# Design review of a nanobody against a bacterial GIY-YIG nuclease family protein

The nanobody covered a patch of strands, loops and neighbouring helices on its target, a bacterial GIY-YIG nuclease family protein. This surface mixed hydrophobic side chains with charged groups and exposed backbone.

Target sequence: MFCVYAIESVAKKRVYIGHTNSIDNRLKYHNSGYVKSTSKDMPWRLVAVERIEGKDQARWIERSLKKSRGKRLKWMDKNRV

Starting nanobody sequence: EVQLVESGGGLVQPGGSLRLSCAASGYTSSIYYTGWYRQAPGKGREFVAAISNDGSTYYADSVKGRFTISRDNSKNTVYLQMNSLRAEDTAVYYCAAFRRYGYGDDYWGQGTQVTVSS

The predicted pose of the binder on its target:
């Protein structure tokens, strides 16, 4: 039970892609400043999520979305919350 | 839908203070973040500060320690107290409101001018 997610900075219109087994806890972590890569652009809001069965598949999807803006935008539109 | 009305802008000397107000009306229960953004001539719009429904506050590095965002829920109004103002703070300041989830549902005010000049 994993998901791939996109969060968008309210402050800077930046998108961060990640994976997790608990989206609510992970979003709180991003907004508490504990995640180094996202702490400068708080606050964040959840904009897309896809449920993925396996951790390895979630990691692969996350990597793919990080490498291609076109795939990321299409994926975000398809999986918007 | 939500309507946002800013007030409190004006002309002030360097080192002075102003308080901006953002009054919200309409379906204000849908708002999770309320924030302030500013745009100086010839520059892009930049984030200043935000406050969430849980009371958490967020500031741009350029304004930390000088600006304070706060909320009066009884008046559906968010304030930006701006102290120690500098010439580089000169801009049109916009209030914005955001839902907790999703995108494309943002609401913006019309802006209020802040001018810091001797």
């Amino acid at each position: 039970m994993f998901c791939v997610y996109a969060i968008e900075s309210v402050a800077k219109k930046r998108v961060y892609i990640g994976h997790t087994n608990s989206i609510d806890n992970r979003l709180k972590y991003h907004n508490s400043g504990y995640v180094k890569s996202t702490s400068k652009d708080m606050p964040w809001r959840l904009v897309a999520v896809e449920r993925i069965e396996g951790k390895d598949q979630a990691r692969w999807i996350e990597r793919s979305l990080k490498k291609s803006r076109g795939k990321r935008l299409k994926w975000m539109d398809k999986n918007r919350v | 839908e939500v309507q946002l009305v800013e007030s409190g802008g004006g002309l002030v000397q360097p080192g002075g203070s102003l308080r901006l107000s953002c009054a919200a009306s309409g379906y204000t229960s849908s708002i999770y973040y309320t924030g302030w953004y500013r745009q100086a001539p010839g520059k892009g719009r930049e984030f200043v500060a935000a406050i969430s429904n849980d009371g958490s506050t967020y500031y741009a590095d350029s304004v930390k320690g000088r600006f304070t965002i706060s909320r009066d829920n009884s008046k559906n109004t968010v304030y930006l107290q701006m102290n120690s103002l500098r010439a580089e703070d000169t801009a049109v300041y916009y209030c914005a409101a955001f839902r907790r989830y999703g995108y494309g549902d943002d609401y913006w005010g019309q802006g209020t001018q802040v001018t810091v000049s001797s």

Every structure and binding outcome described here was computed rather than measured. Each design was made from the running best, initially the starting nanobody. Numbering is sequential along each chain, not by an antibody scheme, and residues belong to the binder unless marked as the target's.

1. Y103R replaced a CDR3 tyrosine that lay against target Val47 and Arg80. Checked in silico, it looked like a wash and was not kept. The arginine still touched target Val47 and formed a salt bridge with target Glu8, while Phe98 lost contact with target Arg45. The new charge pair may have roughly offset the lost packing.

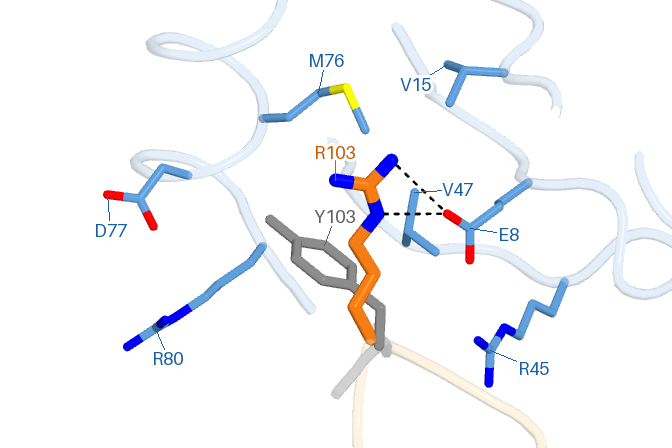
Y103R near target Glu8, Val47 and Arg80, with the old side chain gray, the new one orange and target residues blue. Only one of the repeated predictions is pictured each time, with dashes for its possible hydrogen bonds; the text follows the consensus of the predictions, so the two can differ.

2. F98W enlarged a CDR3 ring that rested on target Val10 and Arg45. The predicted effect was much weaker binding, and the starting nanobody remained the running best. The variant could not be placed reliably on the target, so crowding by the larger indole was only a possible explanation.

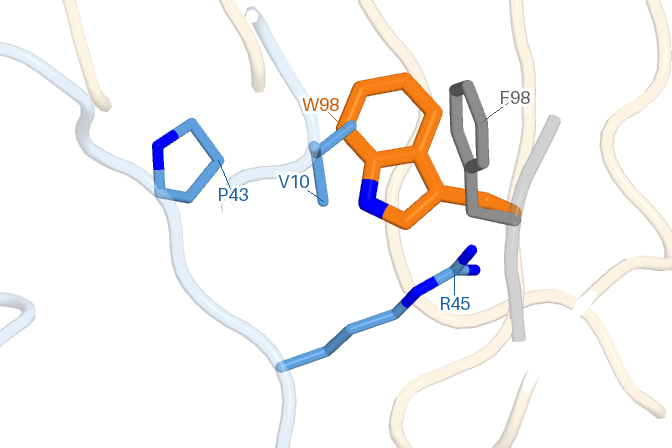
F98W beside target Val10, Pro43 and Arg45.

3. Y33W, G102F and D106R came together. In CDR1, Tyr33 touched target Val10 and Pro43 and hydrogen-bonded to the backbone of target Trp44. In CDR3, the Gly102 backbone hydrogen-bonded to target Arg45 and Leu46, and Asp106 formed a salt bridge with target Arg45. The set was predicted to be strongly affinity-reducing and was dropped. No dependable binding geometry emerged. Charge reversal and added bulk were both plausible causes, but could not be separated.

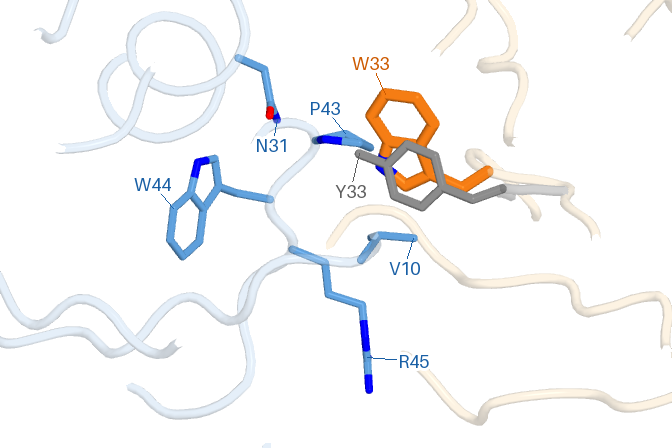
Y33W beside target Val10, Pro43 and Trp44.

4. A50W put a large ring in place of a CDR2 methyl group that touched target Pro43. It left the modelled hold on the target far looser and was discarded. The complex was too uncertain to interpret, though there was probably little room beside the proline.

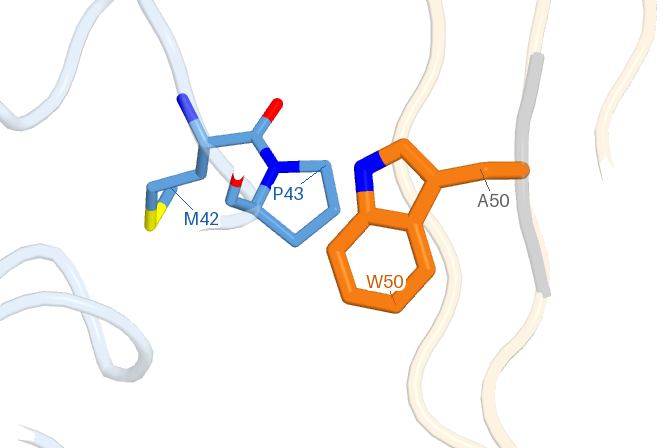
A50W laid onto the earlier design's pose, beside target Met42 and Pro43.

5. Y33F, Y103R and G104R were combined. Tyr33 touched target Val10 and Pro43 and bonded to the target Trp44 backbone, Tyr103 met target Val47 and Arg80, and Gly104 had no consistent partner. With these mutations included, the binder was expected to outbind the running best, and it took that place. Phe33 packed against target Val10, Pro43 and Trp44, Arg103 paired with target Glu8, and Tyr58 gained a hydrogen bond to the target Asn31 backbone. Arg104 sat near the like charge of target Arg80, and Phe98 lost contact with target Arg45. Since Y103R alone had been neutral, the gain probably needed at least one of the other mutations.

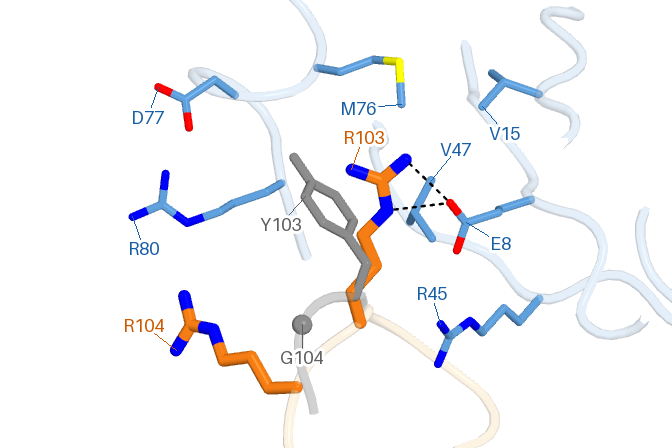
Y103R and G104R near target Glu8, Val47 and Arg80.

6. R99G removed a CDR3 side chain that only grazed target Arg45. In silico it looked like a downgrade, so Arg99 stayed. Glycine made similarly little contact, but Arg103 left target Val47 and came near the positive charge of target Arg45. A more flexible loop may have positioned its other residues less well.

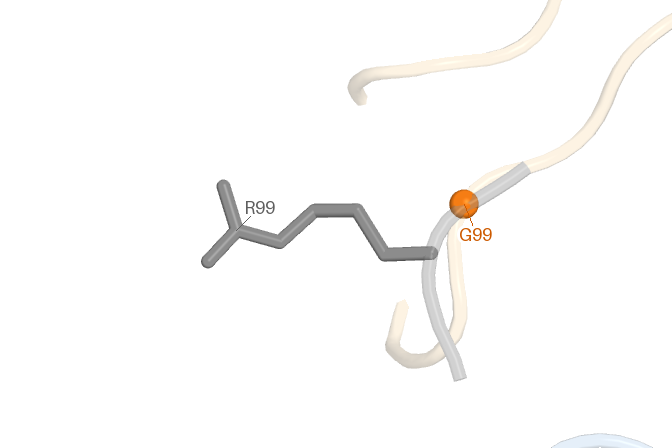
R99G, with no target residue close enough to be drawn.

7. F98G removed the ring that lay against target Val10. The computed effect was far weaker binding, and the mutation was rejected. No trustworthy pose was found. Losing the ring presumably cost both hydrophobic contact and support for CDR3.

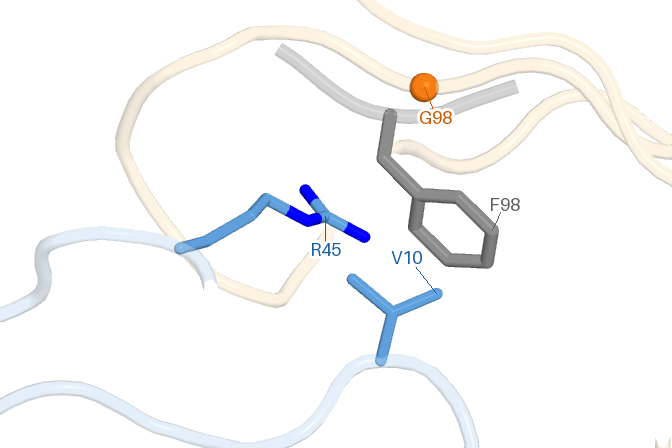
F98G beside target Val10 and Arg45.

8. F98I, R99H and D106G altered, respectively, the contact with target Val10, a glancing touch on target Arg45 and the salt bridge to that same arginine. The prediction marked the set as strongly affinity-reducing, and it was not kept. Ile98 reached target Val10 and Arg45, His99 stayed peripheral, and Gly106 had no stable contact. Arg103 lost target Glu8 and Val47, although it and Arg104 gained backbone hydrogen bonds to target Arg45. The lost salt bridges may have contributed, but no mutation was isolated.

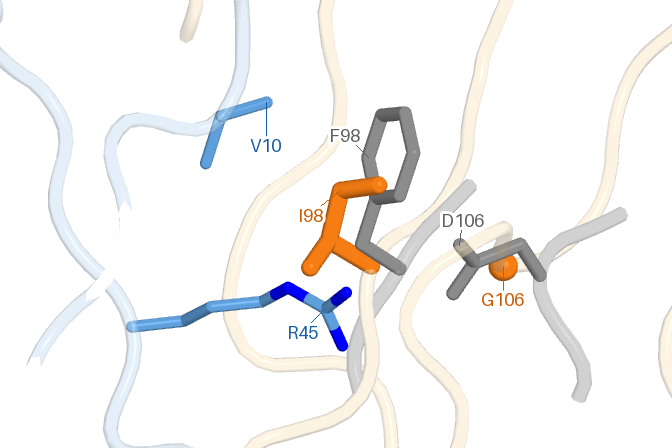
F98I and D106G beside target Val10 and Arg45.

9. Y101R replaced a CDR3 tyrosine that hydrogen-bonded to target Asp24 and leaned on target Leu46. It left the predicted hold looser than that of the running best, so Tyr101 was retained. The arginine touched target Val81 instead. Tyrosine probably suited the site by offering both a ring for the leucine and a hydroxyl for the aspartate.

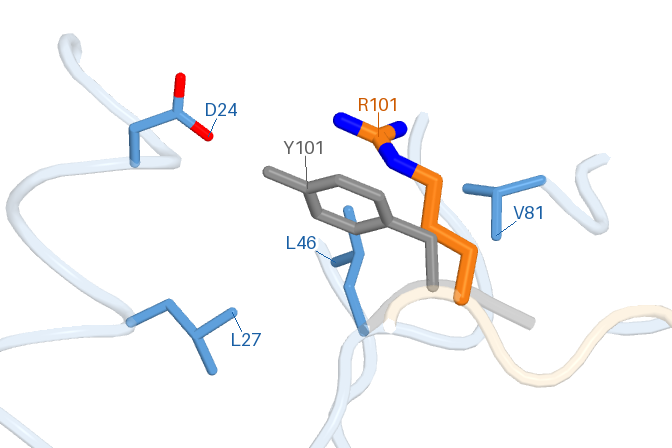
Y101R among target Asp24, Leu46 and Val81.

10. R103F replaced the arginine that paired with target Glu8 and touched target Val47. With this mutation, the binder was expected to fall far short of the running best, and it was set aside. Phe103 met target Val47 and Met76, and Ala50 gained contact with target Pro43, but the salt bridge and the Tyr58 bond to target Asn31 disappeared. Tyrosine had matched arginine in design 1, so either a polar tip mattered here or the charge pair had become more important alongside Phe33 and Arg104.

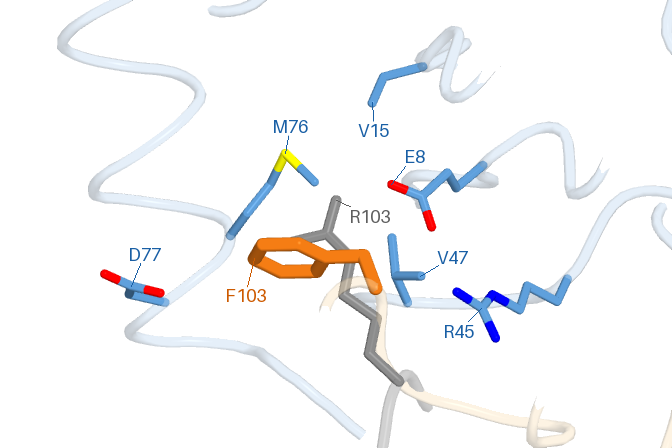
R103F near target Glu8, Val47 and Met76.

11. F98W was tried again, now on design 5, where Phe98 touched target Val10. The computed result was a downgrade, and phenylalanine stayed. This time tryptophan held the valine contact, but Arg103 lost its salt bridge to target Glu8 and gained a backbone hydrogen bond to target Arg45. The larger ring may have displaced the rest of CDR3.

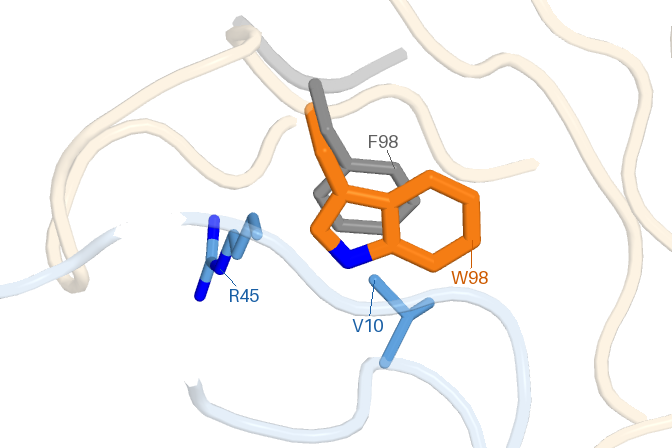
F98W beside target Val10 and Arg45.

12. F33K put lysine in place of the CDR1 ring that contacted target Val10, Pro43 and Trp44. Binding was predicted to become much weaker, and the running best stood. The variant had no reliable placement. A flexible, charged side chain was probably a poor match for this largely nonpolar patch near target Arg45.

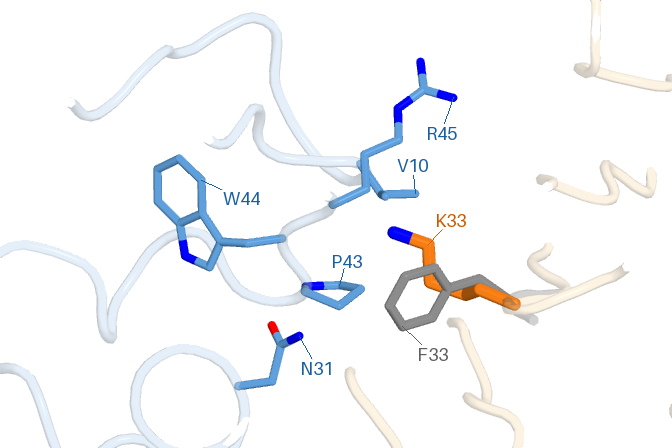
F33K laid onto the earlier design's pose, near target Val10, Pro43, Trp44 and Arg45.

13. F98V exchanged the ring on target Val10 for a small branched side chain. It was computed to be strongly affinity-reducing and was not adopted. Val98 touched target Val10 and Arg45, but Gly102 lost its main-chain hydrogen bond with target Leu46. Hydrophobic contact alone seemed insufficient, and the shape of phenylalanine may have helped align the loop with the target strand.

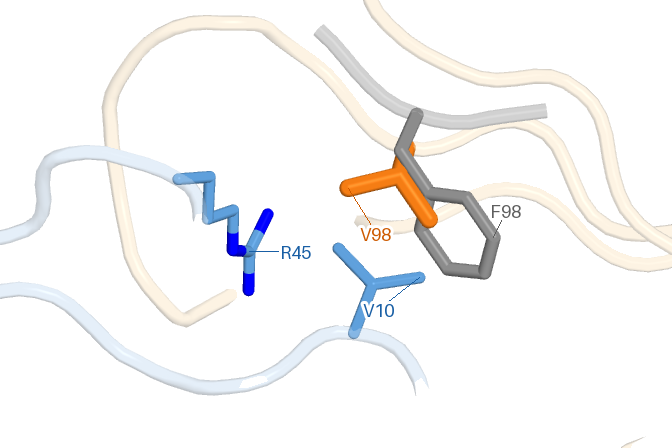
F98V beside target Val10 and Arg45.

14. Y58W changed a CDR2 tyrosine that rested on target Met42 and Pro43 and hydrogen-bonded to the target Asn31 backbone. It left the modelled hold tighter, and this design became the running best. Trp58 preserved those interactions and also packed against target Asn31, while Ala50 regained contact with target Pro43. The indole probably covered more surface while still supplying a hydrogen-bond donor.

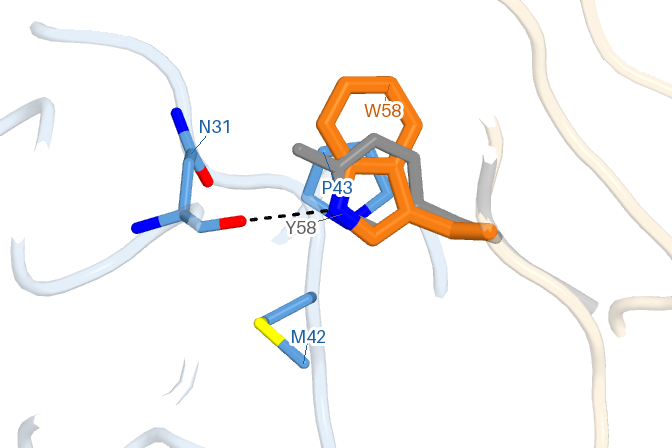
Y58W beside target Asn31, Met42 and Pro43.

15. W58Y, Y101R and R103F were made together. Trp58 had engaged target Asn31, Met42 and Pro43, Tyr101 target Leu46, and Arg103 target Glu8 and Val47. Carrying this set, the binder was expected to underperform the running best by a wide margin, and it was dropped. Tyr58 lacked the contacts with target Asn31, and Phe103 touched only target Arg80. Arg101 kept target Leu46 and formed a salt bridge with target Asp24, which apparently could not compensate. The result agreed with the earlier single comparisons at each position.

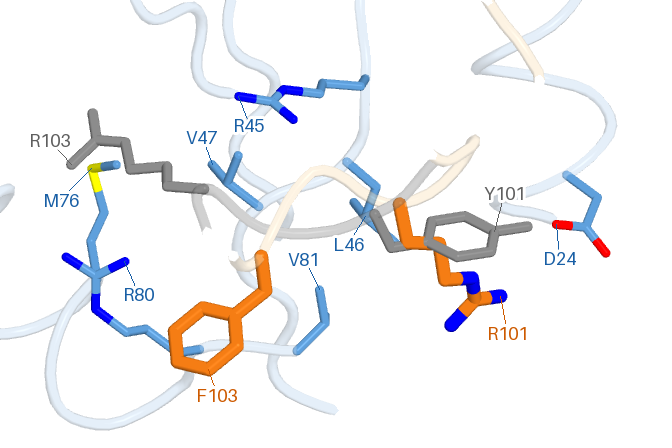
R103F and Y101R near target Asp24, Leu46, Val47 and Arg80.

16. F33Y, R103Q and R104F changed, respectively, the ring on target Val10 and Pro43, the arginine at target Glu8 and Val47, and a residue that brushed target Val81. Checked in silico, the combination looked like a downgrade and was not kept. Tyr33 recovered its bond to the target Trp44 backbone, but Gln103 only skimmed target Arg80 and Phe104 found no steady partner. Losing the Arg103 contacts was a plausible cause, though not an isolated one.

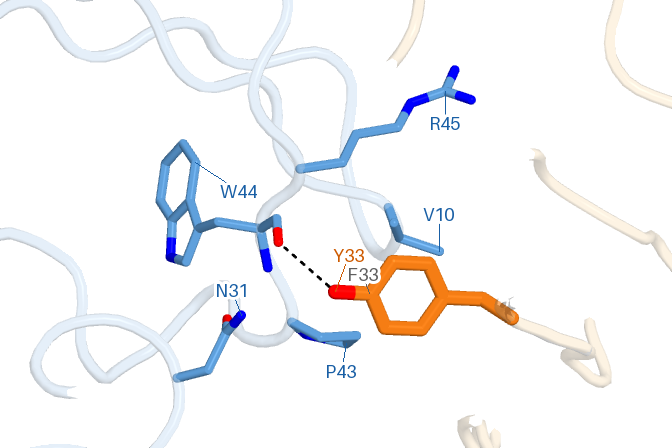
F33Y beside target Val10, Pro43 and Trp44.

17. R100L replaced a CDR3 arginine in marginal contact with target Arg45 and Leu46. The predicted effect was stronger binding, and the mutation was carried forward. Leu100 packed against target Leu27 and made a main-chain hydrogen bond with target Leu46, while Tyr101 regained its bond to target Asp24. Phe33 traded target Val10 for target Trp44, Arg103 shifted its packing to target Arg45 while keeping its salt bridge, and Gly102 lost its bond to that target arginine. Leucine probably seated the loop better by finding a hydrophobic partner.

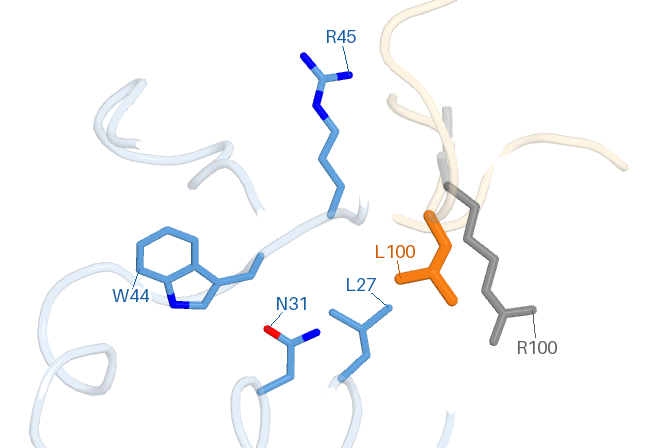
R100L near target Leu27, Asn31, Trp44 and Arg45.

Design 17 was the overall best, with predicted binding far better than that of the starting nanobody and a confidently modelled interface. It carried Y33F, Y58W, R100L, Y103R and G104R.

Final sequence: EVQLVESGGGLVQPGGSLRLSCAASGYTSSIYFTGWYRQAPGKGREFVAAISNDGSTWYADSVKGRFTISRDNSKNTVYLQMNSLRAEDTAVYYCAAFRLYGRRDDYWGQGTQVTVSS

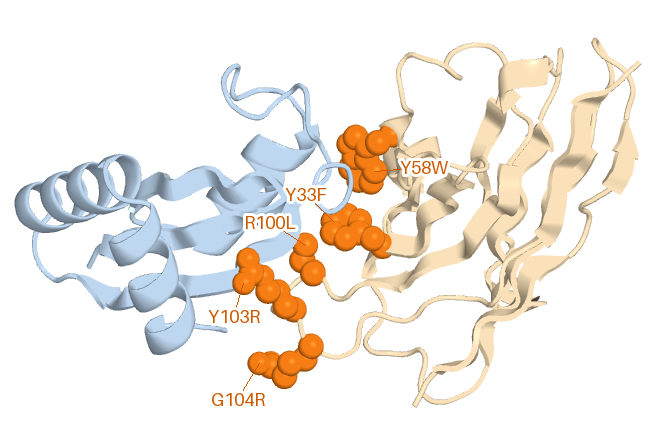
The final complex, with the target pale blue, the binder pale orange and side chains that differ from the start as orange spheres.

The predictions favored aromatic cover around target Pro43, with tryptophan at binder position 58 reaching target Asn31, phenylalanine or possibly tyrosine at 33, and a small alanine at 50. Against target Val10, Phe98 outperformed both larger and smaller replacements. Framework Tyr37 and Phe47 contacted target Val10 and Ala11, respectively, but were never varied.

Elsewhere in CDR3, the predictions favored Leu100 against target Leu27, Tyr101 spanning target Asp24 and Leu46, and main-chain pairing of Leu100 and Gly102 with target Leu46. Arg103 and Asp106 supplied complementary charges for target Glu8 and Arg45, although Arg103 brought no gain alone, and Gly102, Arg104 and Asp106 were never tested singly. The changes to avoid, on these predictions, were tryptophan at 50, lysine at 33, glycine at 99, arginine at 101, phenylalanine at 103 and every tested replacement of Phe98.